Editing a nanobody against ribosomal protein uS19c

The target was the small ribosomal subunit protein uS19c of green plants: MARSLKKNPFVGNHLLKKINKLNTKGEKEIIVTWSRASTIIPTMIGHTIAVHNGKDHLPVYITDRMVGHKLGEFAPTRNFRGHVKNDNRSRR

The starting binder was this nanobody: EVQLVESGGGLVQAGGSLRLSCAASGFTFSDSIMGWYRQAPGKQRVVVASIFPGDVTYYSNSVKGRFTISRDNAKNTVYLQMNSLKPEDTAVYYCAKAINNYVWFTDDGYAYWGQGTQVTVSS

The two are predicted to dock like this:
């Protein structure tokens, strides 16, 4: 893979355990987390993760283009823009 | 072209129920992130409920337990069943489709919007 995850690939234990459990079962349910610093890893693709933004948990649907970024990048604080890095508009 | 047409709004007494419908066209419906937002007079548009691929649902705290989002992929239609309505639920309700794979629809730059349907809950 072109991206290293060693320094940046923190994934909160509770989040990782929940994802692995759901993947083993083949189930999808919303995953609630406060771990804005967790790095998005490939096993998260296709899950919906509700990420805390300082007030609410905002659900974020995880795609392959988001891998390597932090969850917090996709759950902006109460800013109405809702901006995320590397959305498909910015890549075009 | 993405088209979203809401219906089912109206006047209802507190404690009553309404079911909103959103007929959608112009995109692959079953893969889309869809949602309902509302805007009360003088307030910002806020998320009410969202539905994701795999029929994963999300509700704001103010409606959780009272509202249910669902969809019928055969009819390209999203529904919002609203039960136990309160005067504070009075708003224009908008159907929304995410432009990309992101979840929040607070800004027109990230969603396509319908024209809205008025819901008025009298005390």
């Amino acid at each position: 893979m072109a991206r290293s995850l060693k320094k940046n690939p923190f994934v909160g234990n509770h989040l990782l355990k929940k994802i692995n459990k759901l993947n083993t079962k083949g189930e999808k349910e919303i995953i609630v987390t406060w771990s804005r610093a967790s790095t998005i890893i490939p096993t998260m693709i296709g899950h919906t993760i509700a990420v805390h933004n300082g007030k609410d948990h905002l659900p974020v649907y995880i795609t392959d283009r988001m891998v390597g970024h932090k969850l917090g990048e996709f759950a902006p604080t109460r800013n109405f823009r809702g901006h995320v890095k590397n959305d498909n508009r910015s890549r075009r | 072209e993405v088209q979203l047409v809401e219906s089912g709004g109206g006047l209802v007494q507190a404690g009553g129920s309404l079911r909103l419908s959103c007929a959608a066209s112009g995109f692959t419906f079953s893969d889309s992130i869809m949602g309902w937002y509302r805007q009360a007079p003088g307030k910002q548009r806020v998320v009410v409920a969202s539905i994701f691929p795999g029929d994963v649902t999300y509700y704001s705290n103010s409606v959780k337990g009272r509202f249910t989002i669902s969809r019928d992929n055969a009819k390209n239609t999203v529904y919002l069943q609203m039960n136990s309505l309160k005067p504070e639920d009075t708003a224009v309700y908008y159907c929304a489709k995410a432009i990309n794979n992101y979840v929040w629809f607070t800004d027109d730059g990230y969603a396509y919007w319908g024209q809205g349907t008025q819901v008025t809950v009298s005390s």

The site centred on target strand residues T48 and H57 through Y61, flanked by K28, E29, I30 and P76 in loops and M66 and F74 in helices. Every structure and outcome here was computed, and none was measured. Numbering is sequential along each chain, not by an antibody scheme. Each trial edited the baseline, meaning the best binder so far.

Trial 1 was Y58->K/Y102->F/T106->V. In the binder's CDR2, Y58 lay against target I30 and P59 and hydrogen-bonded to the H57 backbone. In CDR3, Y102 touched target F74, while T106 had no steady partner. The calculation strongly disfavored the set and found no reliable pose. Putting a charge on a nonpolar patch at 58 was one possible cause.

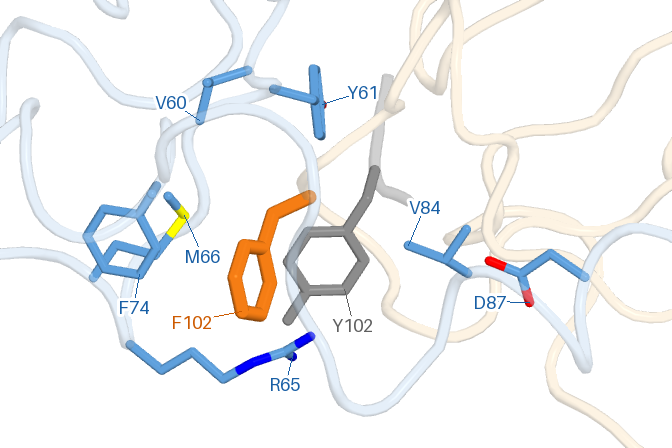
Binder Y102->F near target Y61, M66 and F74, with the old side chain gray, the new one orange and target residues blue. Only one of the repeated predictions is pictured each time, with dashes for its possible hydrogen bonds; only those that persist from model to model count as bonds in the text.

Trial 2 made Y102->R alone, replacing the ring that rested on target F74. This was predicted to be beneficial and became the baseline. The binder shifted, and arginine only grazed F74, so its contacts did not explain the gain.

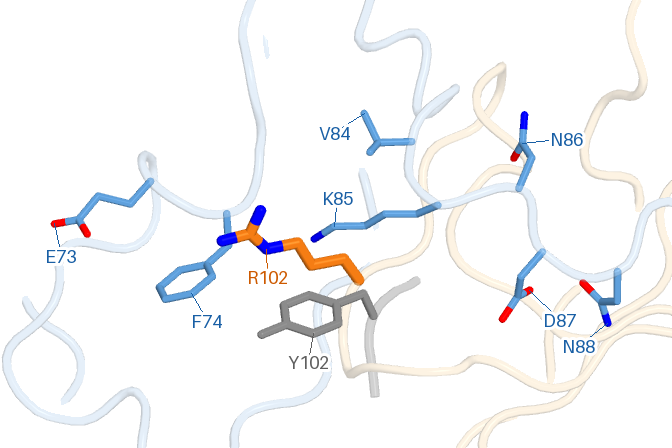
Binder Y102->R near target E73, F74 and D87.

Trial 3 combined Y58->L/D107->H/D108->W. Binder Y58 still met target I30, P59 and H57, D107 had no stable contact, and D108 brushed target N86. The prediction was strongly deleterious. No dependable pose emerged, leaving the lost ring and the two lost charges all under suspicion.

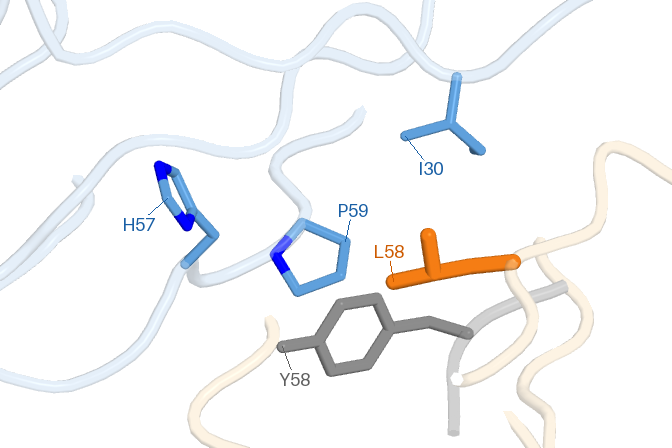
Binder Y58->L beside target I30, H57 and P59.

Trial 4 tested D107->G, at a binder position with no lasting hold on the target. It was heavily disfavored, and the binder could not be placed with confidence. Contacts offered no reason, though glycine may have made CDR3 too flexible.

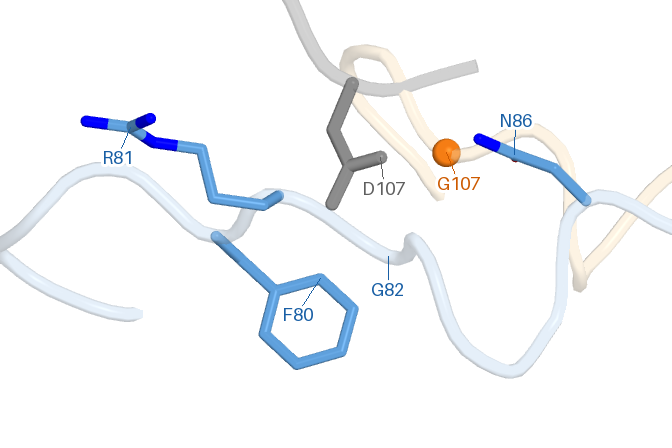
Binder D107->G laid onto the earlier pose, near target F80, R81 and N86.

Trial 5 brought Y58->F/F105->E/Y110->D. Binder Y58 sat on target I30 and P59 with its hydrogen bond to H57, F105 lacked a regular partner, and Y110 leaned on target K85. The calculation favored the set, and all three edits were carried forward. In a shifted pose, F58 lost the hydrogen bond but contacted target I30, A50, H57 and P59, suggesting that the hydroxyl was dispensable. Binder E105 formed a salt bridge with target K55, albeit near the like charge of D56, and D110 made no steady contact. No single edit could be credited.

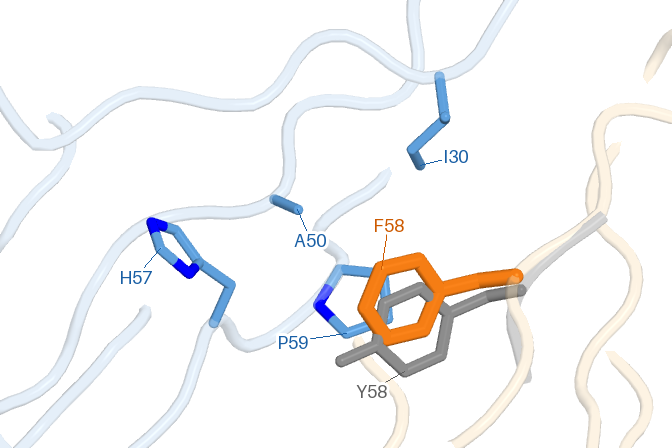
Binder Y58->F among target I30, A50, H57 and P59.

Trial 6 was V56->Y/V103->R/W104->F. Binder V56 nestled against target K28, E29, I30 and T48, V103 skimmed target L58 and P59, and W104 covered target L58 and P76. These edits were predicted to be strongly deleterious, with no credible pose. Tyrosine may have crowded the valine's niche, though either CDR3 edit could also have contributed.

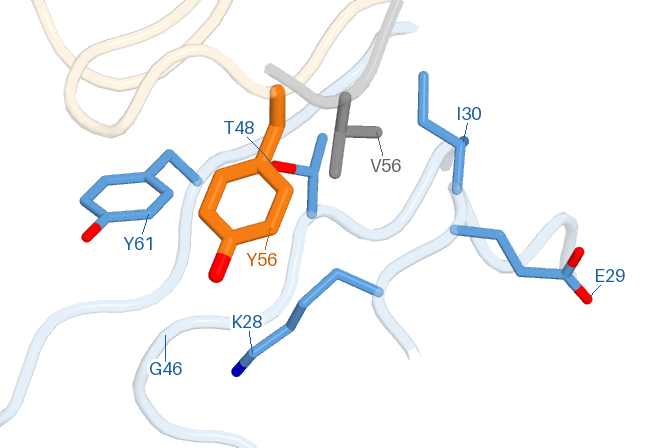
Binder V56->Y near target K28, E29, I30 and T48.

Trial 7 introduced F52->V/N101->Y/T106->D. Binder F52 spanned target T48, P59 and Y61, N101 lay against target Y61 with a backbone-to-backbone hydrogen bond, and T106 had no steady partner. The result was sharply disfavored. In a different pose, Y101 kept that bond and reached target V60, M66 and F74, D106 grazed target R78, and V52 retained only Y61. The lost coverage at 52 may have outweighed the new packing.

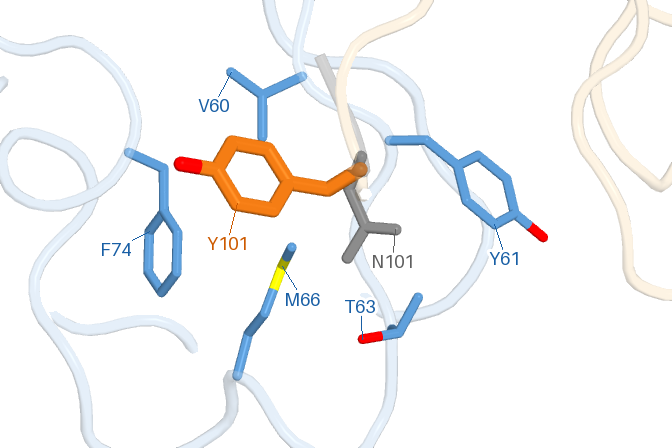
Binder N101->Y near target V60, Y61, M66 and F74.

Trial 8 made the reversal R102->Y, where the arginine now contacted target V60. The calculation disfavored it. Tyrosine touched both L58 and V60 on the target, but the pose moved and binder I33 lost target Y61. Extra local packing apparently came at a cost elsewhere.

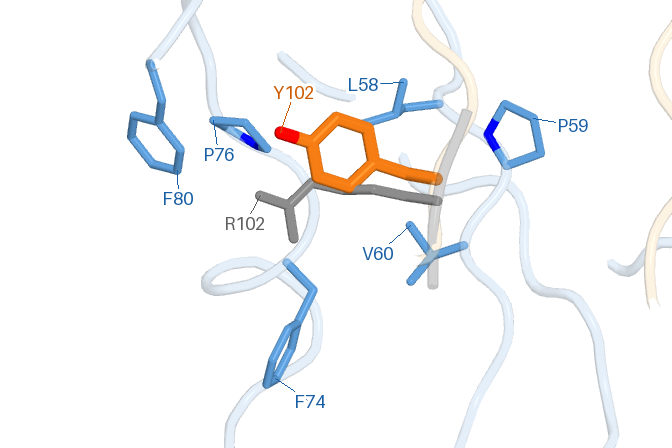
Binder R102->Y near target L58, V60 and F74.

Trial 9, N101->L, replaced the asparagine that touched target Y61 and paired with its backbone. This was predicted to be deleterious. The binder shifted, and leucine met only target T63, losing both interactions with Y61. Hydrophobicity alone seemed insufficient here.

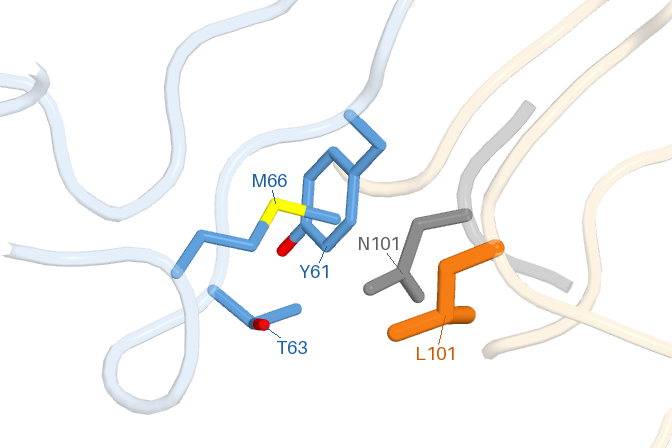
Binder N101->L near target Y61, T63 and M66.

Trial 10 applied V56->L/E105->S/D107->E. Binder V56 touched target K28, E29, I30 and T48, E105 paired with target K55, and D107 had no consistent contact. The calculation strongly disfavored the combination. As the pose shifted, leucine lost T48, serine lost the salt bridge, and E107 just reached target R81. Either loss could have mattered.

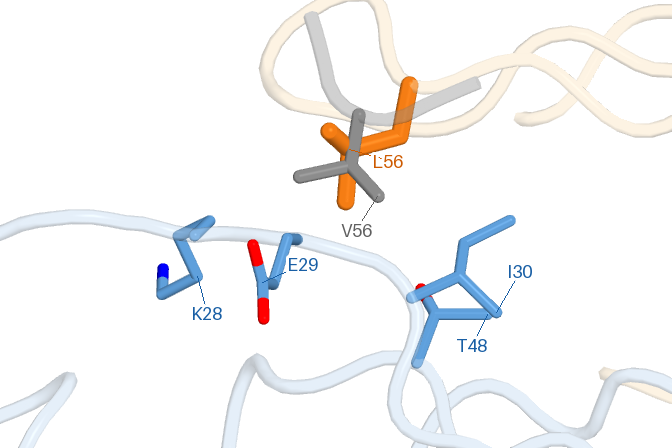
Binder V56->L beside target K28, E29, I30 and T48.

Trial 11 changed only F52->L, removing the ring that lay across target T48, P59 and Y61. The edit was predicted to be highly deleterious, and no reliable pose remained. Leucine is also hydrophobic, so this strand surface probably needed the broad, flat shape of phenylalanine.

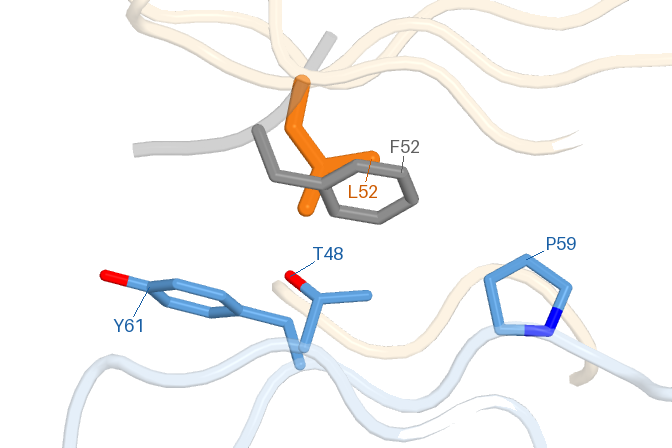
Binder F52->L beside target T48, P59 and Y61.

Trial 12 joined F52->L/R102->Y/W104->P. Binder F52 covered target T48, P59 and Y61, R102 met target V60, and W104 rested on target L58 and P76. This was strongly disfavored. In the shifted complex, L52 lost Y61, Y102 touched L58 and V60, and P104 scarcely reached L58. Binder E105 gained a salt bridge to target R78, but binder I33 and N101 lost their packing on target Y61, and binder V56 lost target E29. Uncovering Y61 was a plausible part of the cost.

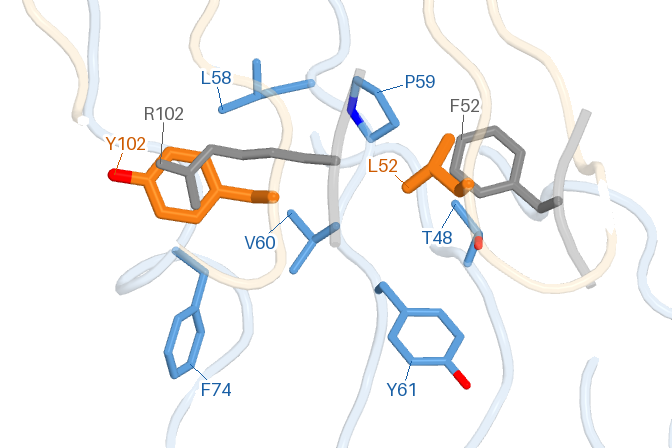
Binder R102->Y and F52->L near target T48, L58, V60 and Y61.

Trial 13 was T57->A/I99->L/N101->F. Binder T57 brushed target I30, I99 had no steady contact, and N101 held target Y61 through packing and its backbone bond. The set was predicted to be beneficial, and all three edits entered the baseline. The pose adjusted, and F101 lay against target V60, Y61, M66 and F74, without the backbone bond. Contacts at binder 57 and 99 were unchanged, so an aromatic ring covering this hydrophobic patch was the likeliest explanation, although that edit was not tested alone.

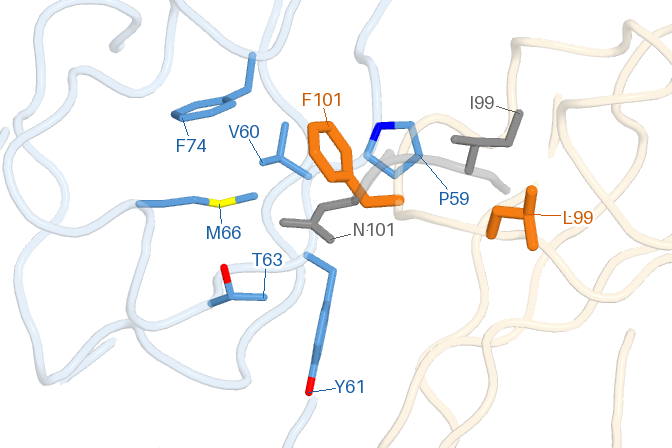
Binder N101->F and I99->L with target V60, Y61, M66 and F74.

Trial 14 tested E105->H, at a glutamate that no longer had a stable target partner. The calculation disfavored it. Histidine found no partner either, but the pose moved and binder F101 lost target V60, hinting at an indirect effect through the loop.

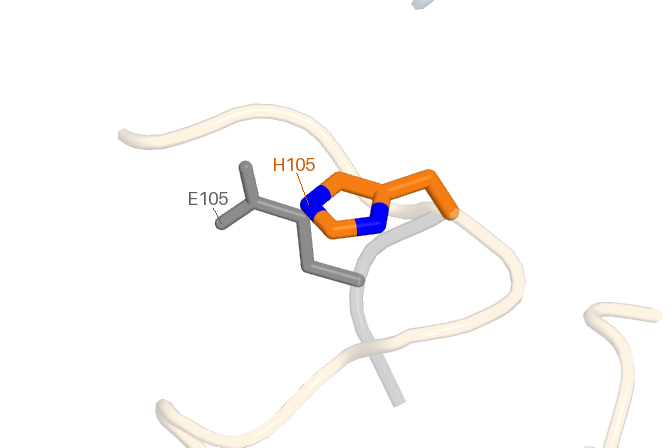
Binder E105->H, with the old binder laid onto the new pose and no target residue close enough to draw.

Trial 15 made F52->G/P53->N/F58->V in CDR2. Binder F52 touched target T48, P59 and Y61, P53 also touched Y61, and F58 lay on target I30 and P59. A strongly deleterious effect was predicted, without a trustworthy pose. Removing two rings and a rigid proline probably dismantled much of this loop's contact surface.

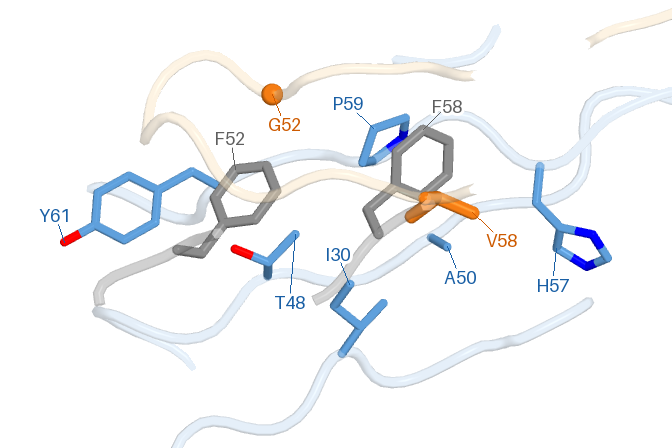
Binder F58->V and F52->G near target I30, T48, P59 and Y61.

Trial 16 combined F101->M/E105->Q/D107->Y. Of these binder residues, only F101 had steady contacts, with target V60, Y61, M66 and F74. The variant was disfavored. After a shift in pose, methionine kept only Y61, and the other two remained unengaged. A flexible chain seemed to cover the patch less well than a ring, though two negative charges had also gone.

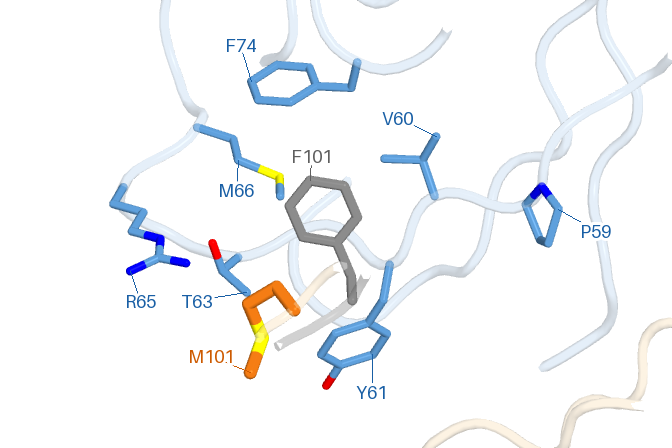
Binder F101->M near target V60, Y61, M66 and F74.

Trial 17 introduced G54->L/A57->R/W104->F. Binder G54 and A57 lightly touched target K28 and I30, respectively, while W104 spanned target L58, P59 and P76. The calculation heavily disfavored this set. In a shifted pose, L54 pressed on K28, R57 still grazed I30, and binder R102 regained target V60, but F104 had no steady contact. The smaller ring may have lacked tryptophan's reach.

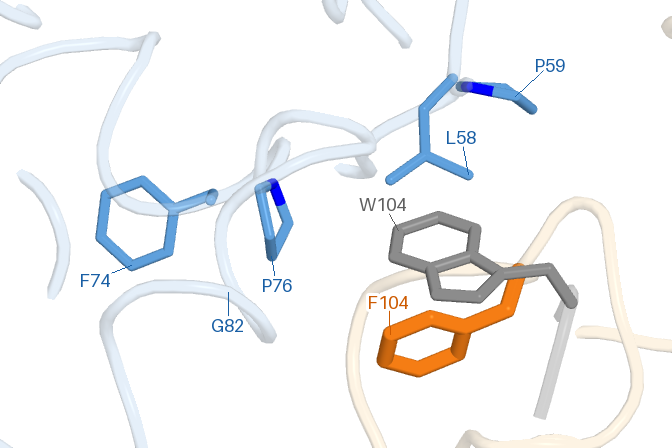
Binder W104->F near target L58, P59 and P76.

Trial 18 was F58->Q/F101->M/W104->Y. Binder F58 covered target I30 and P59, F101 covered target V60, Y61, M66 and F74, and W104 covered target L58, P59 and P76. The edits were predicted to be severely deleterious, and no convincing pose was found. Altering three aromatic contacts at once probably removed too much packing.

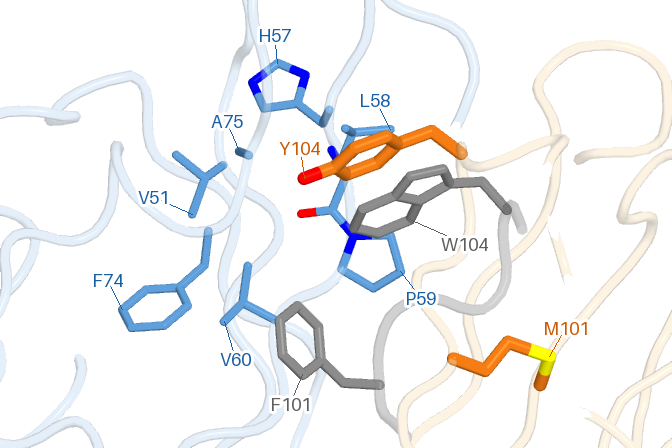
Binder F101->M and W104->Y laid onto the earlier pose, near target L58, P59, V60 and F74.

Trial 19 applied F52->Y/P53->L/F58->V, at binder residues that together touched target I30, T48, P59 and Y61. The calculation strongly disfavored it. The binder adopted another pose, with Y52 on target E73 and P76, and V58 on target P76 and F80. Binder L53 met target H69, E73 and F74 and made a backbone hydrogen bond to E73. These contacts apparently could not replace the original fit along the strands.

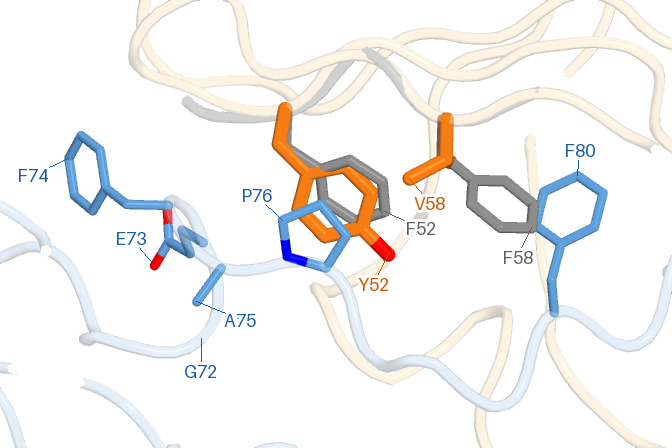
Binder F52->Y and F58->V near target E73, P76 and F80, with the old binder laid onto the new pose.

The best design overall came from trial 13: EVQLVESGGGLVQAGGSLRLSCAASGFTFSDSIMGWYRQAPGKQRVVVASIFPGDVAFYSNSVKGRFTISRDNAKNTVYLQMNSLKPEDTAVYYCAKALNFRVWETDDGDAYWGQGTQVTVSS

It carried T57->A/Y58->F/I99->L/N101->F/Y102->R/F105->E/Y110->D. The calculation strongly favored it over the start, with moderate confidence in the modelled interface.

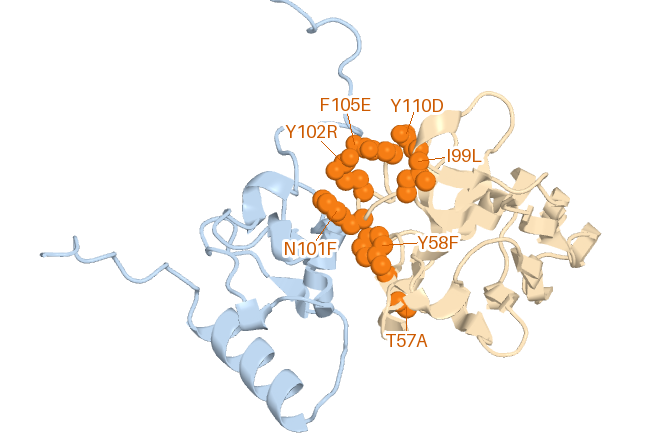
The final complex, with the target pale blue, the binder pale orange and side chains that differ from the start as orange spheres.

So what did this target want from a binder? The predictions favored broad aromatic side chains over its exposed strands. In CDR2, that meant F52 across target T48, P59 and Y61, P53 beside Y61, a compact V56 against target K28, E29, I30 and T48, and F58 on target I30 and P59. In CDR3, it meant F101 on target V60, Y61, M66 and F74, and the large ring of W104 on target L58, P59 and P76. Among these six residues, only F52 was tested by a single substitution, so the case for the others rested on combined edits and modelled contacts.

The predictions went against variants that shrank those rings or enlarged binder V56, and against leucine or methionine at 101. They also preferred arginine to tyrosine at binder 102, glutamate to histidine at 105, and aspartate to glycine at 107, so even positions with little direct contact were not free to change.